# Tuning a minibinder against a 4VR domain protein

The surface this binder covers is a stretch of β-strands, their neighbouring loops and the methionine-rich end of the target chain, with hydrophobic and charged side chains close together. The target is a 4-vinyl reductase (4VR) domain-containing protein from a Candidatus Bathyarchaeota archaeon, and the binder is an 88-residue miniprotein. All structures and binding outcomes here are computed predictions, not measurements.

Target sequence: MGAYSRRMASICESLLGAGKELLYRSGEALAEKEFAGSSSRDLKLALEKISEAYSSLSLGELRMDGAGSTFIIVAIHDCATCADAKRDGRTYCWFDAGYIAGALKTMLQKDFIAVETKCRGTGHDRCEFMITVRPTRRGARAPSTFRPMDKMPM

Starting binder: MKYTPKEFKRAIVRFFKKYYGAKKVNIEAYGIKYDNEKRVILEVEVEKADGEFETYNVIFDANDNAQMFDGNGNPVPIRLKEEDYKEQ

A model of the two together, with the target as the first chain:
């Protein structure tokens, strides 16, 4: 699984200069199809449905690690996409990032974005994603989409 | 982690004022601990001179290495020095 995704990304980057974006858009499109007609009352239920999709296919265990008002942190433990990745300083789970964002967008009807912040390729024992919602227009404040869990006094 | 939340905020305010010409910088800080790993995540709202806003997230790991992302999720460069954190 992981080797094919990395080969595809490398070929796309060589030919098109857009391998990561292609993987992200592909994951996003798949999730939109898989979760079409699904709705969720809240973020926790949406994440549970995504976690079940990962578990049922043995793609990893997806969990939420934290939340601010404009972001959440989601981790995938034992992620299949990067399972055999060499430690080369790169992130590889662009398809997963797109899939998570697309699933949340479909179920919660907001423009979710995911970016991978930790990967086996960057030397970490899990994949981590920071998930946000895109502002409605340039220059607008970021939406306070999430319920903060770990705010520090400043 | 080597710095306090106040020191992280100070460094980031200085960074945006110096390199982005920010009129005002509002920051909320979050500490996230999972297993044996700690990190601090900053929600940064930059008010520009024209009254428009830009949003950034900065993630500091346990070794105080910073990653920054803009409101579209794009990684953007950030480089901080020890002096940026200190009261001067």
């Amino acid at each position: 699984m992981g080797a094919y995704s990395r080969r595809m990304a490398s070929i796309c980057e060589s030919l098109l200069g857009a391998g990561k974006e292609l993987l992200y858009r592909s994951g996003e499109a798949l999730a939109e199809k898989e979760f079409a007609g699904s709705s969720s009352r809240d973020l926790k239920l949406a994440l549970e449905k995504i976690s079940e999709a990962y578990s049922s296919l043995s793609l990893g265990e997806l969990r939420m690690d934290g939340a601010g008002s404009t972001f959440i942190i989601v981790a995938i433990h034992d992620c299949a996409t990067c399972a055999d990745a060499k430690r080369d300083g790169r992130t590889y789970c662009w398809f997963d990032a797109g899939y998570i964002a697309g699933a949340l967008k479909t179920m919660l009807q907001k423009d979710f974005i995911a970016v991978e912040t930790k990967c086996r390729g960057t030397g970490h024992d899990r994949c981590e994603f920071m998930i946000t919602v895109r502002p409605t227009r340039r220059g607008a404040r970021a939406p306070s989409t999430f319920r903060p869990m770990d705010k520090m006094p400043m | 982690m080597k710095y306090t939340p106040k020191e992280f905020k100070r460094a980031i305010v200085r960074f945006f004022k110096k390199y982005y010409g920010a009129k005002k910088v509002n920051i909320e800080a979050y500490g996230i601990k999972y297993d044996n790993e700690k990190r601090v995540i900053l929600e940064v709202e930059v008010e520009k001179a024209d009254g428009e806003f830009e949003t950034y997230n900065v993630i500091f790991d346990a070794n105080d290495n910073a990653q920054m992302f803009d409101g579209n999720g794009n990684p953007v460069p950030i480089r901080l020095k020890e002096e940026d954190y200190k009261e001067q």

In the starting model, the binder's first strand makes backbone hydrogen bonds to target D150 and M152. Its second strand sets I41 against target F71 and I73, and E43 against the target's S69–T70 loop. Each trial mutates the parent sequence, meaning the best binder so far.

## 1. F53→Y

With F53→Y in place, the binder is predicted to bind about as before. Position 53 lies in its third strand, where phenylalanine rests against target R141 and makes a backbone hydrogen bond to target G139. Tyrosine keeps both contacts and adds a hydrogen bond to R141. That bond may earn little because both partners could otherwise bond to water. F53 stays.

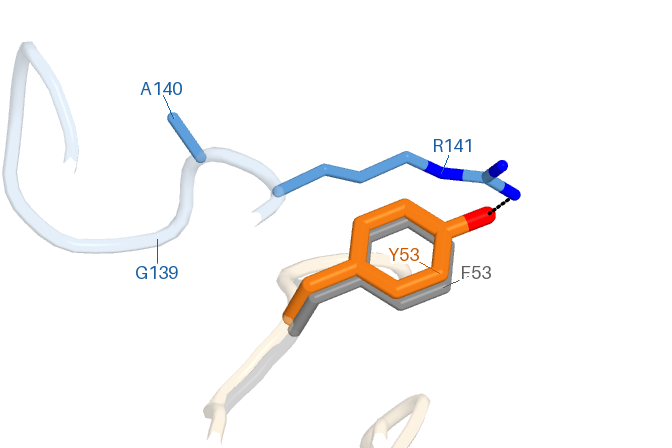
F53→Y beside target G139, A140 and R141, with the old side chain gray, the new one orange and target residues blue. These views use one predicted model apiece and draw its polar contacts as dashes; the text goes by what most predictions agree on, which may be fewer bonds.

## 2. G73→L

G73→L comes out as affinity-enhancing in the prediction. The glycine, in a binder loop, only grazes target I113 and V115. Leucine reaches across a largely hydrophobic strand surface made of target I113, A114, V115, M130 and T132. Target M130 also changes partners, losing binder F69 and gaining binder I41.

The likely benefit is burial of nonpolar surface that glycine, with no side chain, leaves uncovered. L73 joins the parent sequence.

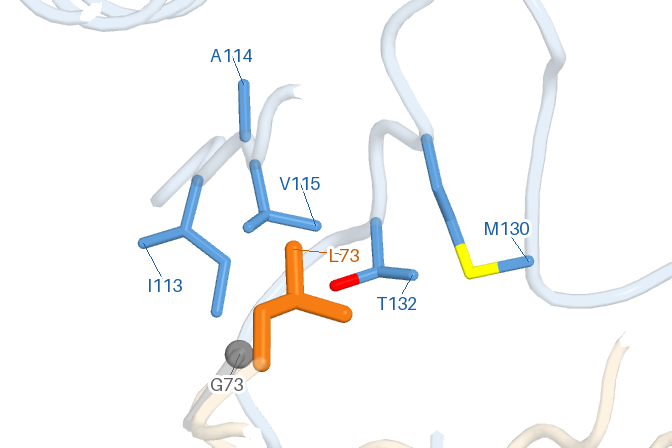
G73→L with target I113, A114, V115, M130 and T132.

## 3. L73→V

Set against the parent sequence, L73→V is predicted to be a far weaker binder. The leucine's contacts around target V115 are gone, and valine turns up against target Y24 and W94 in a changed pose. Binder P5, K9 and E28 lose their contacts with target M152, M154 and K151, respectively. New contacts with target T70, M130 and R134 do not compensate.

Valine is shorter and branches next to the backbone, so it may fit the loop or the patch poorly despite being hydrophobic. With the pose altered, the loss cannot be pinned on one contact. L73 is kept.

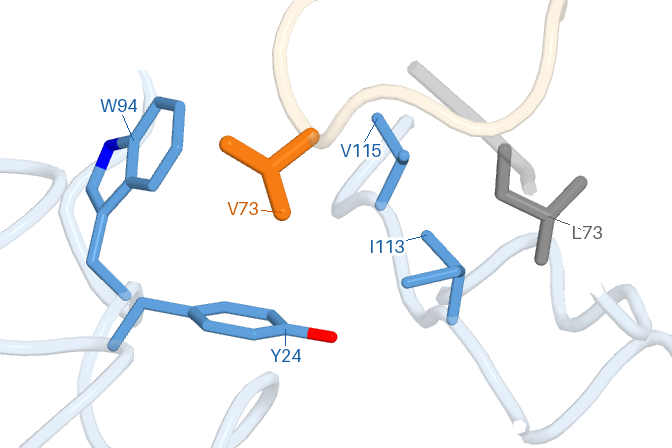
L73→V with the old binder overlaid on the new pose, showing target Y24, W94, I113 and V115.

## 4. G31→R

G31→R makes the binder's predicted hold on the target tighter. This first-strand glycine already makes a backbone hydrogen bond to target D150. Arginine preserves it and lays a long side chain against target D150 and M152. Nearby, binder I32 gains contact with target D65 and I73, and binder K33 pairs with the D65 backbone, although binder Y30 loses its bond to the backbone of target S69.

Arginine plausibly suits this spot by offering methylene groups to the methionine and positive charge near the aspartate. The neighbouring contacts may contribute too. R31 is carried forward with L73.

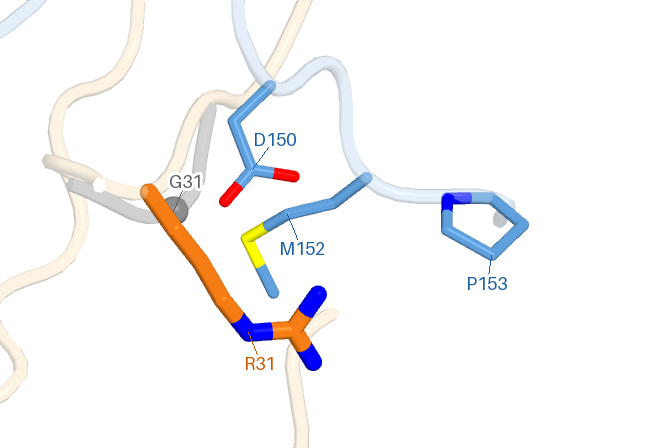
G31→R alongside target D150, M152 and P153.

## 5. F53→Y

When F53→Y is made in the updated parent sequence, modelled binding stays about the same. Tyrosine again adds a hydrogen bond to target R141 while keeping phenylalanine's packing and its backbone link to target G139. The changes at binder positions 31 and 73 do not seem to make the hydroxyl more useful, and F53 remains.

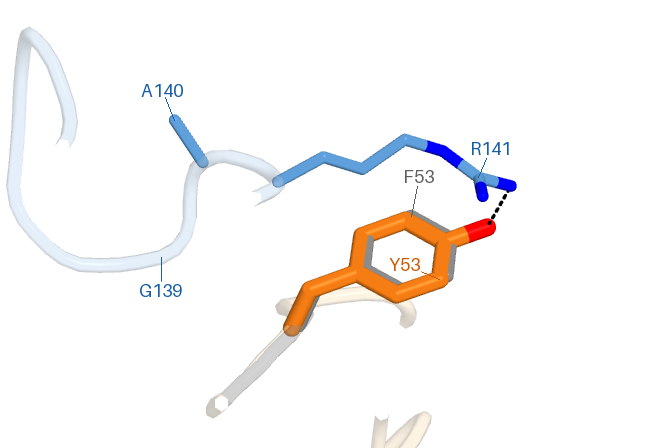
F53→Y near target G139, A140 and R141.

## 6. D35→A

D35→A is predicted to preserve affinity. The aspartate, in a binder loop, forms a salt bridge with target R126, whereas alanine has no consistent partner. Binder Y34 gains hydrogen bonds to target R63 and H77, and binder Y30 regains its bond to the target S69 backbone. Meanwhile, binder I32 and K33 lose the contacts that arrived with R31. These changes may cancel, or the bridge may be worth little. D35 is retained.

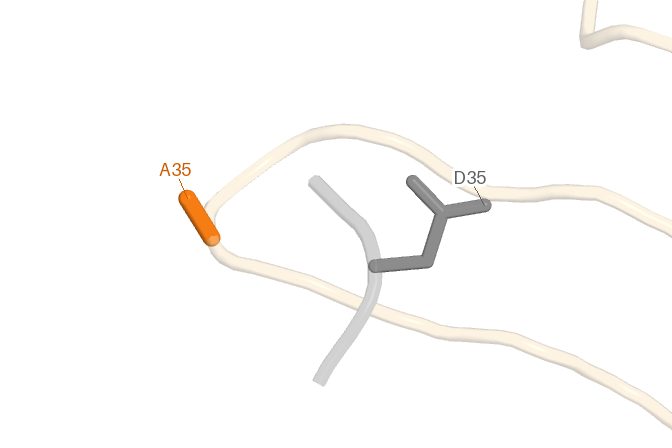
D35→A with the old binder overlaid on the new pose and no target residue near enough to draw.

## 7. I32→L

The I32→L variant is computed to bind about as well as the parent sequence. In the loop after the binder's first strand, isoleucine touches target D65 and I73, while leucine keeps only I73. The hydrophobic contact may be the more useful one, and either isomer supplies it. I32 stays.

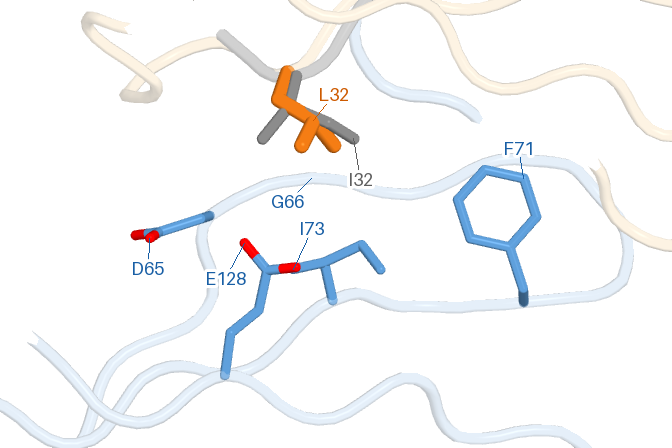
I32→L among target D65, G66, F71, I73 and E128.

## 8. E52→H

E52→H leaves the predicted grip essentially as it was. At this third-strand position, glutamate and histidine both lie against target G139. The glutamate has no salt bridge to the target to lose, which may explain why a mostly neutral ring serves equally well. The mutation is not kept.

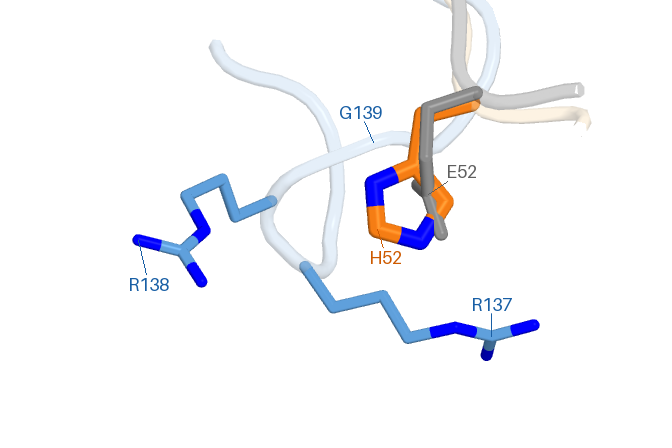
E52→H next to target R137, R138 and G139.

## 9. K9→R

After K9→R, the binder is expected to bind much as before. The lysine, in its first helix, only brushes target M154, and so does arginine. The swap preserves positive charge and finds no new partner, so there is little apparent reason for a change. K9 remains.

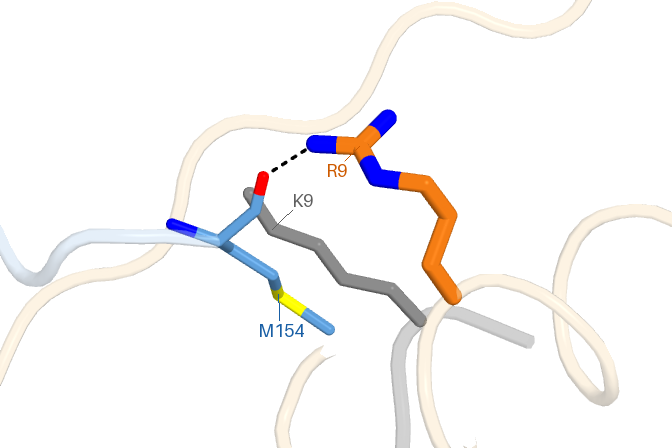
K9→R near target M154.

## 10. E52→N

E52→N registers as affinity-preserving in the model. Asparagine is shorter than glutamate and uncharged, yet it makes the same contact with target G139. Together with the histidine result, this suggests that binder position 52 is fairly indifferent to charge and shape. The parent sequence keeps E52.

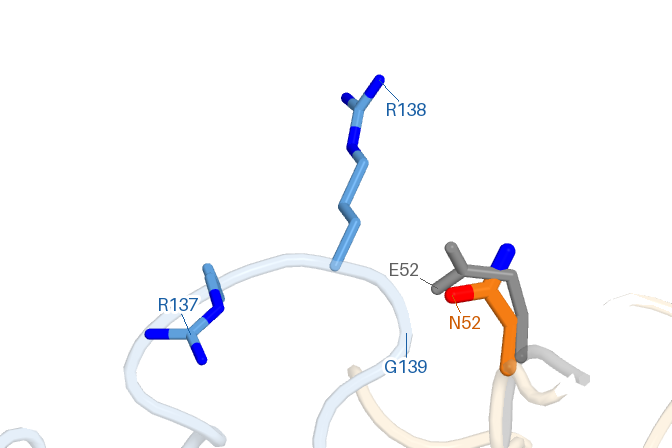
E52→N with target R137, R138 and G139.

## 11. N57→H

Compared with the parent sequence, N57→H is a stronger predicted binder. Asparagine, in the binder's third strand, contacts only target M130. Histidine keeps that contact, settles against target F71 and hydrogen bonds to target T70, while binder E43 gives up a hydrogen bond to target S69.

An imidazole offers both a flat face for packing and nitrogens for hydrogen bonding, which probably suits a site where a threonine adjoins hydrophobic residues. The trial does not separate those two contributions. H57 joins R31 and L73.

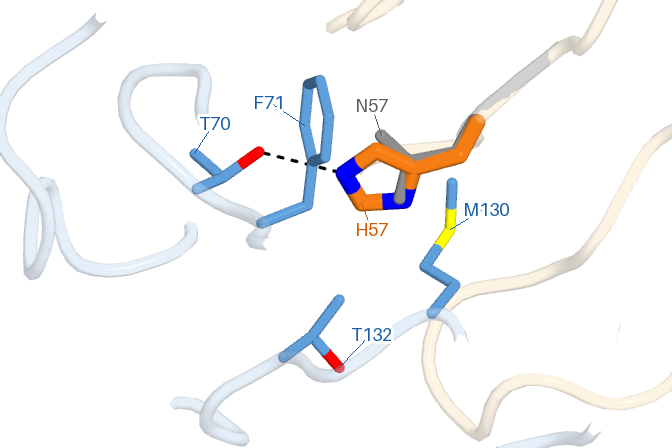
N57→H with target T70, F71, M130 and T132.

## 12. E28→D

E28→D leaves the modelled hold about where it was. The glutamate in the binder's first strand forms a salt bridge with target K151. Aspartate, one methylene shorter, still makes the bridge and also nestles against the lysine, whose flexibility probably absorbs the difference. E28 stays.

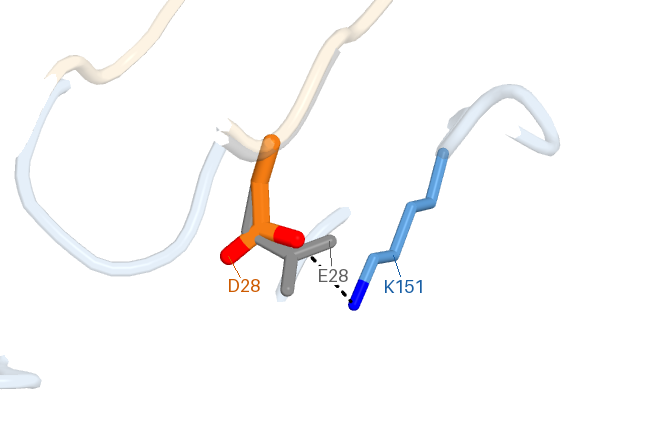
E28→D beside target K151.

## 13. L73→G

Once L73→G is introduced, the binder is predicted to bind more loosely. Restoring glycine reduces broad coverage of the hydrophobic patch to glancing contact with target I113 and V115. Binder I41 and I59 also lose target M130, although binder F69 regains it. This reversal supports the idea that leucine's packing still matters with R31 and H57 present. L73 is retained.

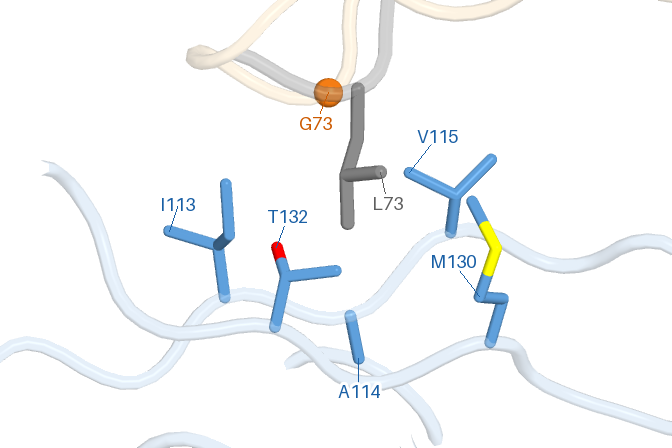
L73→G with target I113, A114, V115, M130 and T132.

## 14. E28→R

E28→R is computed to be affinity-preserving. The salt bridge to target K151 gives way to two positive charges side by side, but arginine also leans on that lysine and hydrogen bonds to target S69. Binder E43 gains a bond to S69 as binder Y30 loses one, and binder P5 and R31 lose packing with target M154 and D150, respectively.

Tolerance of a charge reversal suggests that the bridge is either minor or replaceable. E28 remains.

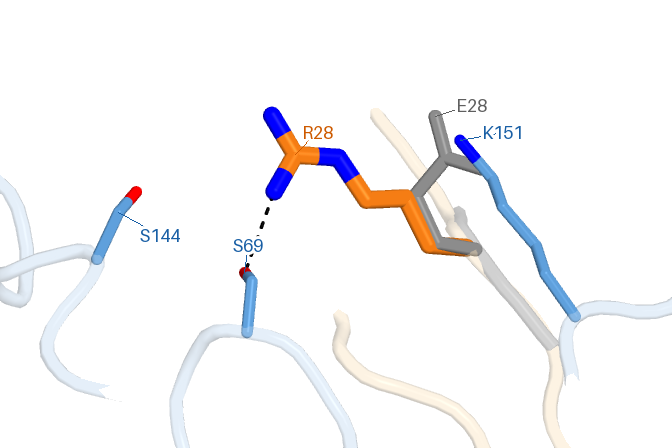
E28→R near target S69, S144 and K151.

## 15. E37→D

Against the parent sequence, E37→D is an equivalent binder in the prediction. Either acid reaches from this binder loop to form a salt bridge with target K118, so the exact length seems unimportant. Packing of binder R31 with target D150 and of binder Y34 with target D65 drops away without evident cost. E37 is kept.

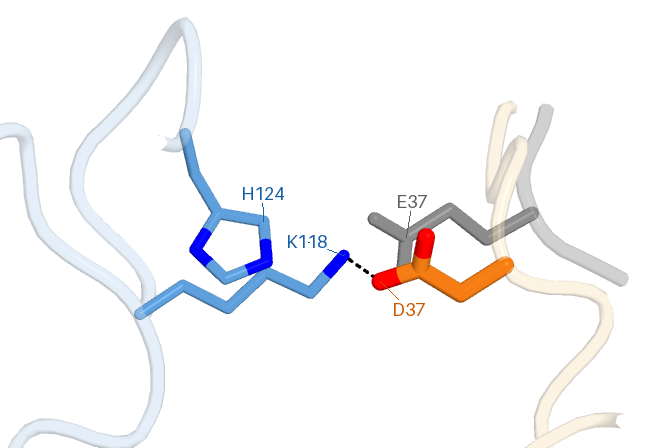
E37→D with target K118 and H124.

## 16. Y34→K

Y34→K leaves the expected binding strength about unchanged. Both side chains lie against target D65 from the binder's loop. Lysine could in principle form a salt bridge there, but none appears. Binder P5 and I27 lose contact with target M154, and binder R31 loses packing with target D150. The contacts do not explain why these losses are tolerated. Y34 stays.

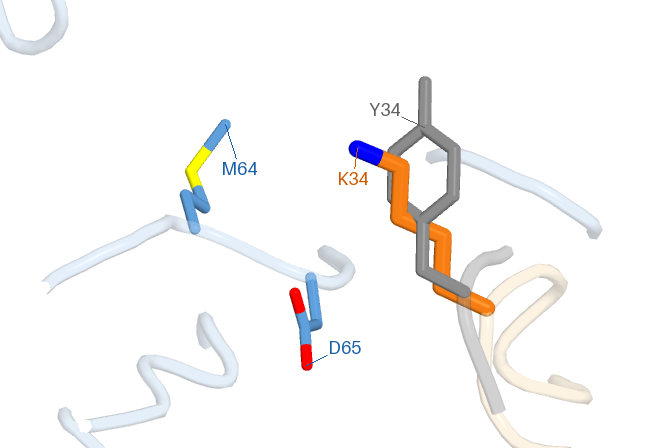
Y34→K beside target M64 and D65.

## 17. F53→Y

With F53→Y added to the parent sequence that now carries H57, predicted binding is again much the same. The backbone bond to target G139 and the contact with target R141 persist, and tyrosine adds its hydrogen bond to R141. That extra bond brings no clear benefit in any of the three backgrounds, so F53 is retained.

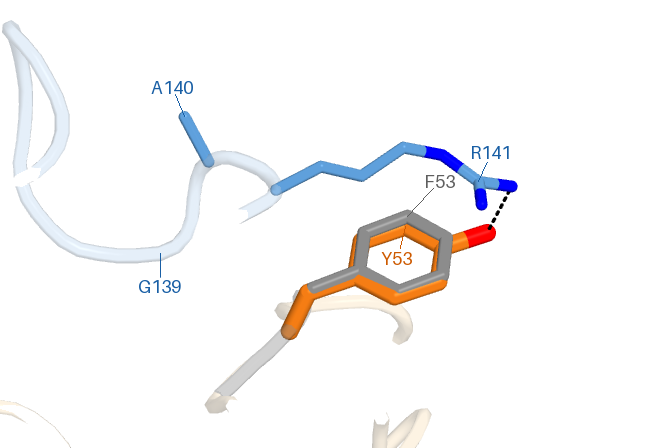
F53→Y shown with target G139, A140 and R141.

## What this target wants from a binder

The best design is G31→R + N57→H + G73→L. It is predicted to bind far better than the starting binder, with a confidently modelled interface.

Final binder: MKYTPKEFKRAIVRFFKKYYGAKKVNIEAYRIKYDNEKRVILEVEVEKADGEFETYHVIFDANDNAQMFDGNLNPVPIRLKEEDYKEQ

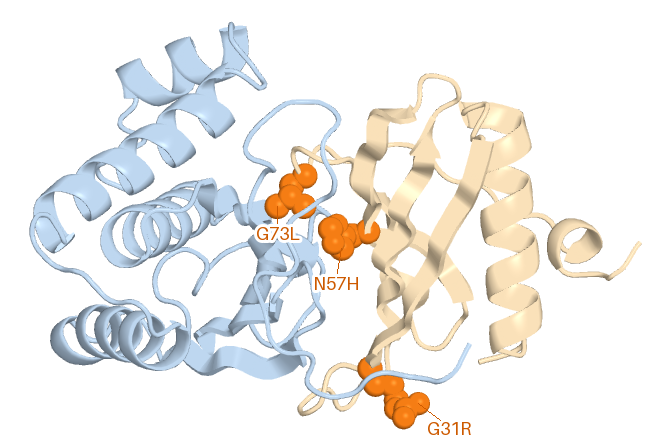
The final complex, with the target pale blue, the binder pale orange and side chains that differ from the start as orange spheres.

The predictions favor covering the target's hydrophobic strand surface. Leucine at binder position 73 spans the patch around target V115 and M130, alongside binder I41, I59 and F69. At the polar edges, they favor side chains that combine packing with a polar interaction. Binder H57 meets target F71 and T70, and binder R31 lies along target M152 while forming a salt bridge with target D150 in the final model.

Backbone bonds from binder A29, R31 and F53, and the contacts of binder Y30 and E43 around target S69 and F71, are present in both the starting and final models. They look worth preserving, though no trial isolates their value.

The predictions disfavor shrinking L73 to glycine and, above all, to valine. They offer little reward for a hydroxyl at binder position 53 or for the swaps tried at 9, 28, 32, 34, 35, 37 and 52. What they favor each time is a larger side chain that covers more of the target while keeping that position's existing contacts.